# Designing a minibinder against an HD domain-containing protein

The binder covered a mostly helical surface of an HD domain-containing protein from Rhabditomorpha, where aliphatic and aromatic side chains lay among charged and polar ones. The starting design, 63 residues long, set two helices against it.

Target sequence: MLQAIQEIASLVPVTVSGNQWVELWREYEAQKTLEAKVVKHLDKFDMIAQAYEYERKYGIDLSQFFESTKTVFTMAPFVTWDAELRKQRDEWLKRNRSVDE

Starting binder: MSKRERLKEQFLELLEILAEIVAKAIDEDDDDDDDDTEKTITTAIKLFYIAFRIYYRLLKIVD

Here is the predicted structure of the unmutated complex.
């Protein structure tokens, strides 16, 4: 995608800087990346928060939801929320379940 | 600061991020097609709903 934008920028008339086109594209892409990241963080954290509630209520093993999301959370406040949720879950599991190797 | 007060501040930060994203998305839909703006508003309502659901769940588990 960036390579295609750079090729288009080379066609811009001499009175307009091609760097302006590349910087505008980078700003647009960064905003779309932020939007995607926030939506993904919302969706995945909603899922693990609900999974933890169900584990506590029904006594079922939903570890796969926590394993599949262990590297998802990279932005505040979700980084902190994820760490705290997992810490509380680990403590709950020690109190309420046998931990087998 | 208490864990509940910290959670509230973090949640308010998230709401500010979401509001800014939605405002920019509405600005980017600045054409005569009202369907695009309606879809953006509908998506925004869903995102805010999920954010509030997360907040209330975290309130139940914060010591």
């Amino acid at each position: 995608m960036l390579q295609a934008i750079q090729e288009i920028a080379s066609l811009v008339p001499v009175t307009v800087s091609g760097n302006q086109w590349v910087e505008l594209w980078r700003e647009y892409e960064a905003q779309k990346t932020l939007e995607a990241k926030v939506v993904k963080h919302l969706d995945k954290f909603d899922m693990i928060a609900q999974a933890y509630e169900y584990e506590r209520k029904y006594g079922i093993d939903l570890s796969q939801f926590f394993e599949s999301t262990k590297t998802v959370f990279t932005m505040a406040p979700f980084v902190t929320w994820d760490a705290e949720l997992r810490k509380q879950r680990d403590e709950w599991l020690k109190r309420n379940r046998s931990v087998d190797e | 600061m208490s864990k509940r007060e910290r959670l509230k501040e973090q949640f308010l930060e998230l709401l500010e991020i979401l509001a800014e994203i939605v405002a920019k998305a509405i600005d980017e839909d600045d054409d005569d097609d009202d369907d695009d703006t309606e879809k953006t508003i509908t998506t925004a309502i869903k995102l805010f709903y999920i954010a509030f659901r997360i907040y209330y769940r975290l309130l139940k588990i914060v010591d």

All structures and binding outcomes here were computational predictions, and none was measured. Each candidate was built on the best design so far and compared with it.

## E28->A + L47->K + A51->L + R57->K

Binder E28 formed a salt bridge with target K32, L47 rested on target V39 and L42, and A51 grazed L42. Binder R57 paired with target D46 and E53. The candidate ranked far worse and had no reliable pose. Putting lysine against hydrophobic residues may have contributed, but the changes were not separated.

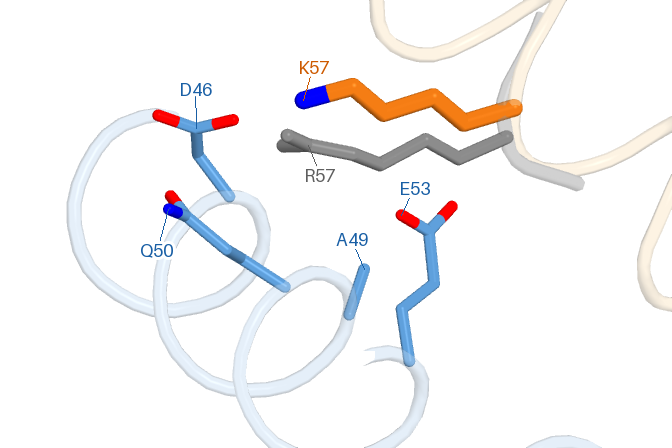
R57->K overlaid on the earlier pose near target D46, Q50 and E53, with the old side chain gray, the new one orange and target residues blue. Dashes in these pictures mark polar contacts in a single prediction; only those that persist from model to model count as bonds in the text.

## T40->I

Binder T40, in the second helix, had no persistent contact with the target. Predicted binding was reduced. Isoleucine made no steady contact either, so the contacts did not explain the loss.

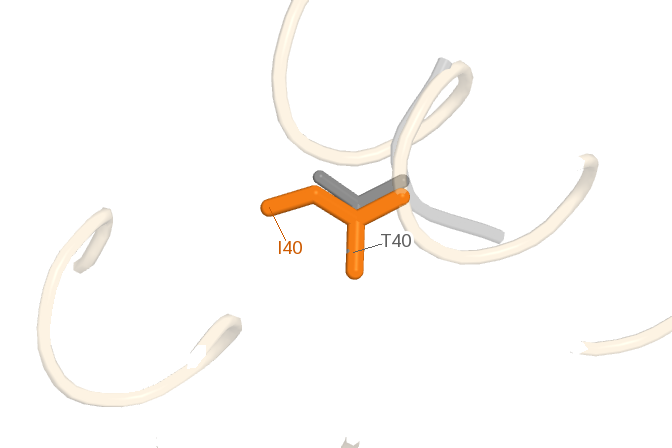
T40->I, with no target residue near enough to draw.

## F11->M + I50->P + A51->L + L58->P

Binder I50 lay against target L42 and D46, and L58 against target F45 and W81. Binder F11 and A51 only brushed target W81 and L42, respectively. The combination was predicted to be very harmful, leaving no dependable pose. Proline lacks the backbone NH needed for helical hydrogen bonding, so two prolines plausibly disrupted the second helix.

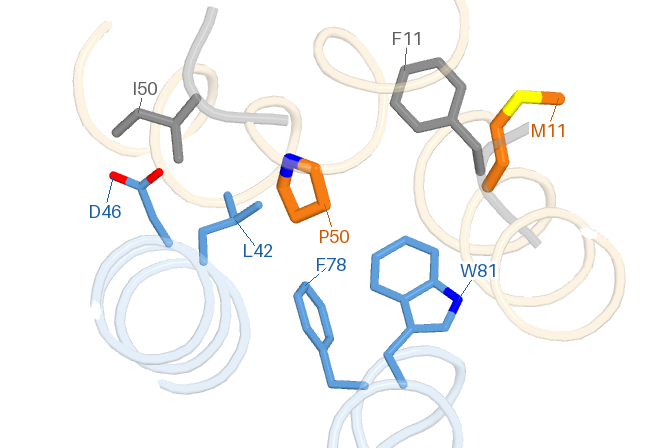
I50->P and F11->M overlaid on the earlier pose, with target L42, D46, F78 and W81.

## Q10->N + L14->P + I54->V + R57->I

Binder Q10 hydrogen-bonded to target W81, and L14 nestled against target P77, F78 and W81. Binder I54 touched target L42, F45, D46 and W81, while R57 paired with target D46 and E53. Predicted binding fell sharply, and the binder could not be placed with confidence. A proline within the first helix, shorter side chains and a lost charge could all have mattered.

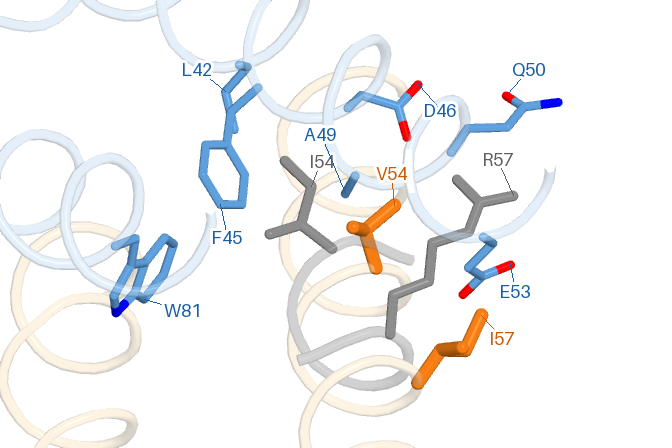
R57->I and I54->V overlaid on the earlier pose, with target L42, F45, D46, E53 and W81.

## L7->F + Q10->R + A51->S + I61->L

Binder L7 and Q10 leaned on target W81, and A51 skimmed target L42. Binder I61 met target Q88 through packing and a backbone hydrogen bond. This candidate ranked much worse, with an uncertain pose. Larger side chains may have crowded the target tryptophan, though no change was isolated.

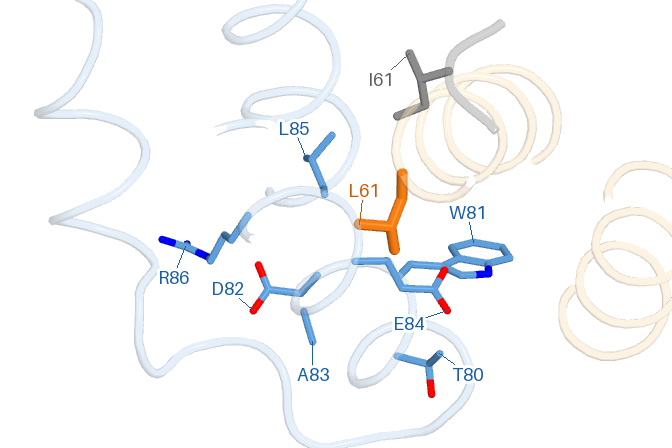
I61->L overlaid on the earlier pose, with target W81, E84 and L85.

## I54->F

Binder I54 sat among target L42, F45, D46 and W81. The change was predicted to be severely harmful, and no trustworthy pose remained. Phenylalanine is also hydrophobic, so its rigid, bulkier ring probably did not fit the space.

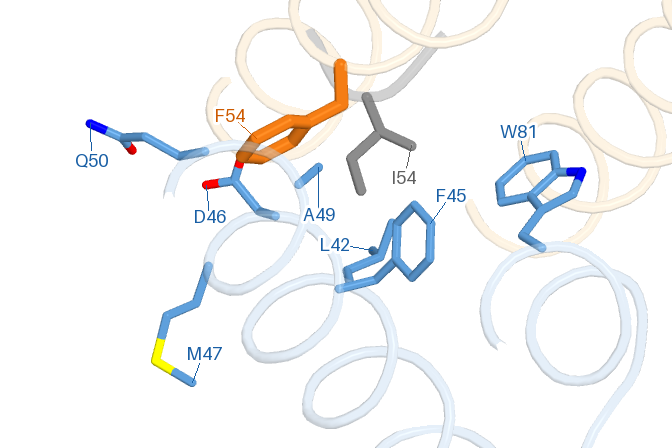
I54->F overlaid on the earlier pose, with target L42, F45, D46 and W81.

## L14->A

Binder L14 packed against the rings of target P77, F78 and W81. Predicted binding was greatly reduced, with no convincing pose. Alanine suits a helix, so the likely cause was the hydrophobic gap left by its small methyl group.

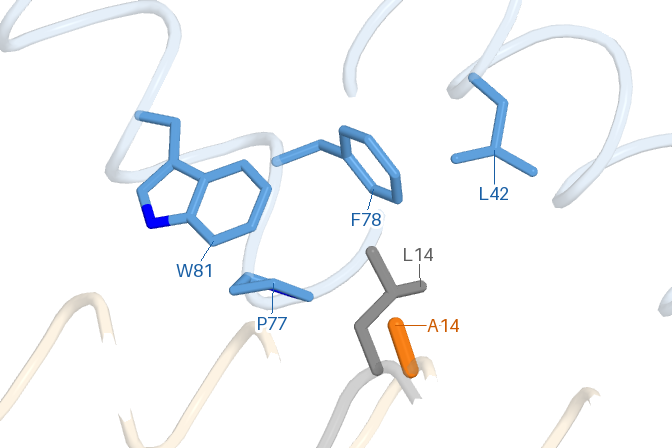
L14->A overlaid on the earlier pose, with target P77, F78 and W81.

## D63->N

D63, the binder's last residue, had no lasting target contact. Removing its side-chain charge was predicted to be harmless but no help, and the change was not kept. Asparagine also stayed unengaged, which probably explained the indifference.

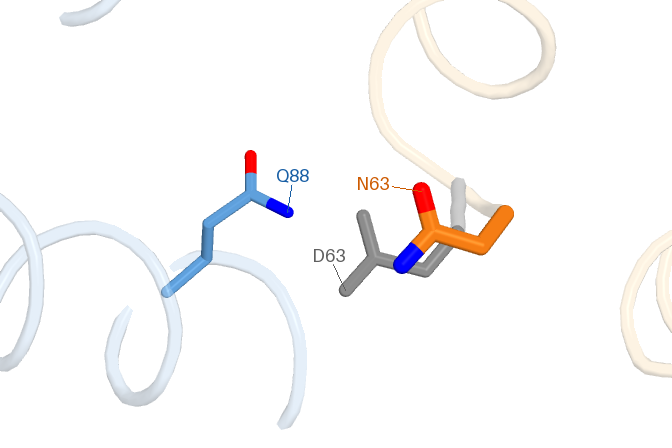
D63->N, with target Q88.

## I17->N + E28->Q + I54->R + D63->N

Binder I17 lightly touched target V38, M75 and A76, and E28 paired with target K32. Binder I54 lay among target L42, F45 and W81, while D63 was free. The candidate ranked far lower and lacked a credible pose. A long, charged arginine in the hydrophobic site at position 54 was a likely cause, although the other changes may have added to it.

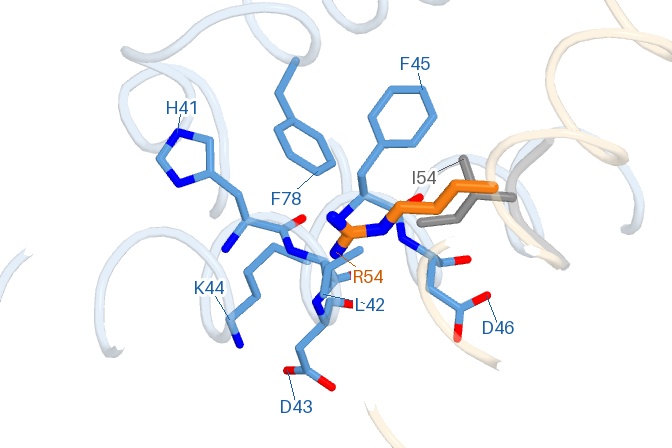
I54->R overlaid on the earlier pose, with target L42, F45, D46 and F78.

## I50->K + A51->V + R53->N + R57->W

Binder I50 rested on target L42 and D46, with A51 barely reaching L42. Binder R53 and R57 both formed salt bridges with target D46, and R57 also with target E53. Predicted binding dropped steeply, and the pose became unreliable. Neither asparagine nor tryptophan can balance those acids, which may account for part of the loss.

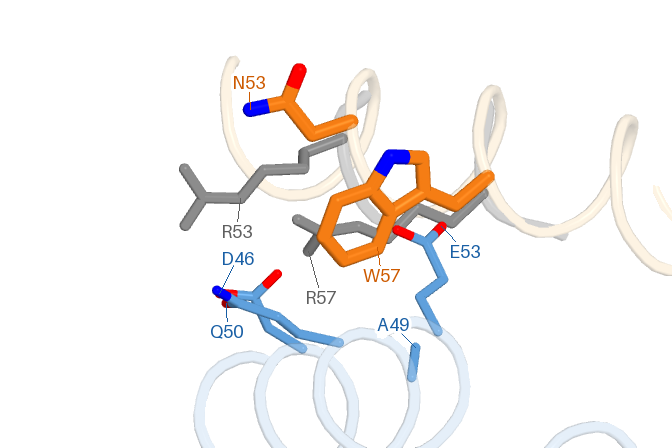
R57->W and R53->N overlaid on the earlier pose, with target D46, Q50 and E53.

## R53->W

Binder R53 formed a salt bridge with target D46. This change alone ranked far worse and gave no secure pose. The charge pair was probably important, though the bulk of tryptophan could also have interfered.

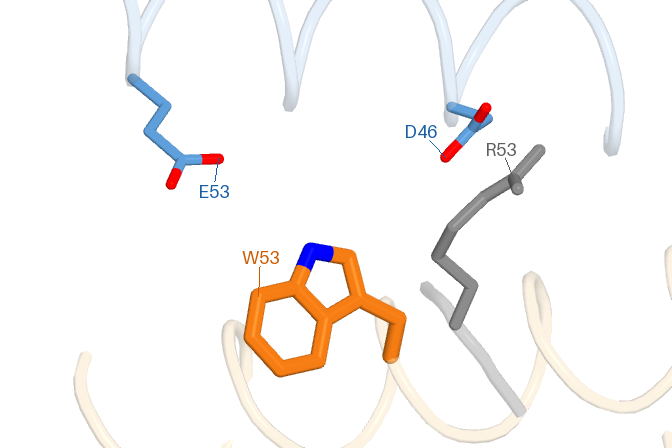
R53->W, with target D46 and E53.

## Q10->K + L47->N + R57->Y + I61->T

Binder Q10 touched target P77 and W81, and L47 covered target V39 and L42. Binder R57 paired with target D46 and E53, and I61 lay against target Q88. Together the changes were predicted to be very harmful, and the binder's placement was uncertain. Losing hydrophobic cover and salt bridges at once was a plausible reason.

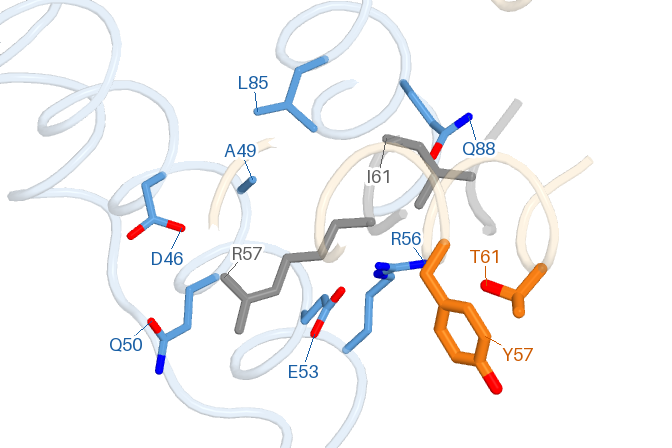
R57->Y and I61->T overlaid on the earlier pose, with target D46, E53, L85 and Q88.

## A25->L + D29->A + T43->S + L47->M

Binder A25, D29 and T43 had no steady target contacts, while L47 packed on target V39 and L42. Predicted binding was improved, and this became the best design so far, with all four changes carried forward.

Binder L25 now reached target E35, which S43 also brushed. Binder M47 kept the contacts with target V39 and L42, A29 touched nothing consistently, and L18 loosened from target L42. Leucine's longer reach and methionine's flexibility may have improved the fit, but no single change could be credited.

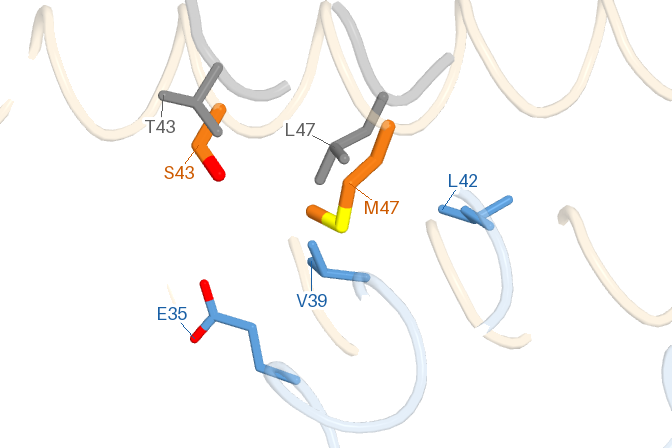
L47->M and T43->S, with target E35, V39 and L42.

## L7->V + K24->N + I26->E + K46->Y

Binder L7 lay on target W81 and K24 on target Q31, while I26 and K46 had no regular contacts. The candidate ranked worse and was dropped. Binder Y46 gained packing and a hydrogen bond with target D43, N24 still met target Q31, and E26 stayed clear. The shorter V7 hardly reached target W81, a loss that may have outweighed the new contacts.

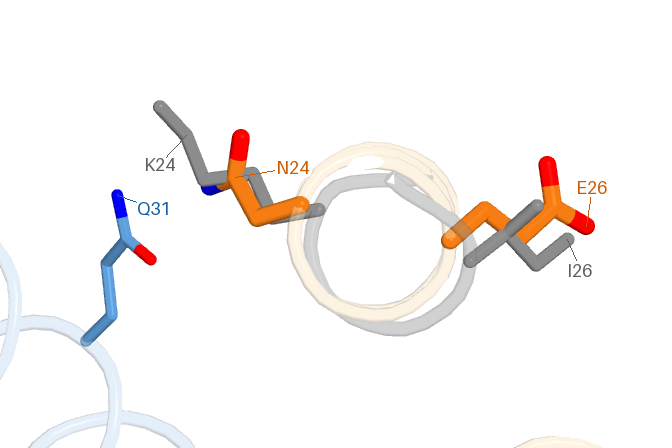
K24->N and I26->E, with target Q31.

## L18->I

Binder L18 now only grazed target V38 and L42. The change was predicted to be helpful and was kept, giving a new best design so far. Isoleucine touched the same residues just as lightly, but binder L25 gained packing against target Y28, Q31 and K32. The benefit therefore seemed indirect, perhaps from a small shift in how the first helix sat.

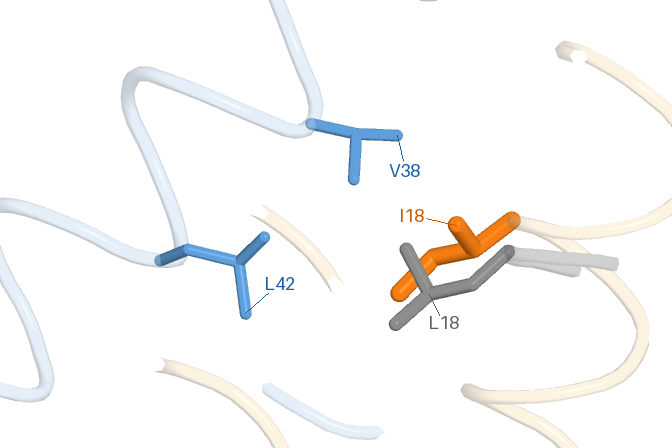
L18->I, with target V38 and L42.

## Q10->H

Binder Q10 packed against target P77 and W81 and hydrogen-bonded to the latter. Histidine was predicted to reduce binding drastically, and no well-defined pose emerged. Its stiffer ring may have been unable to match glutamine's reach and hydrogen-bond geometry.

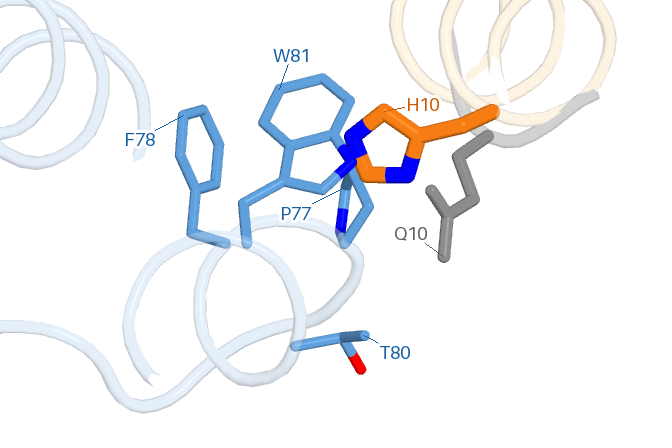
Q10->H overlaid on the earlier pose, with target P77, F78, T80 and W81.

## The final design and what the target favored

The best design overall carried L18->I + A25->L + D29->A + T43->S + L47->M. It ranked far better than the start, with a confidently predicted interface.

Final binder: MSKRERLKEQFLELLEIIAEIVAKLIDEADDDDDDDTEKTITSAIKMFYIAFRIYYRLLKIVD

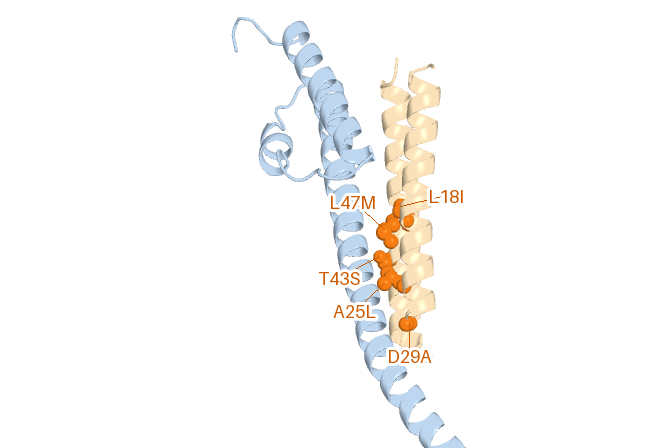
The final complex, with the target pale blue, the binder pale orange and side chains that differ from the start as orange spheres.

The predictions favored closely fitted aliphatic side chains on the hydrophobic patch around target L42, F45, F78 and W81. Binder L14 and I54 were central, flanked by L7, I50 and L58: shrinking L14 or enlarging I54 was very costly. Beside them, glutamine at binder position 10 suited target W81, and every candidate replacing it ranked far worse.

Target D46 and E53 favored positive partners, supplied by binder R53 and R57, although only R53 was changed alone. The final model also paired binder R6 with target E84 and binder K46 with target D43.

The predicted gains came near target residues 28 to 42. There the favored binder had I18, L25 spanning target Y28 to E35, S43 hydrogen-bonding to target E35, and M47 covering target V38, V39 and L42. The predictions argued against prolines within the helices, charges on the hydrophobic patch, and rings at binder positions 10, 53 and 54.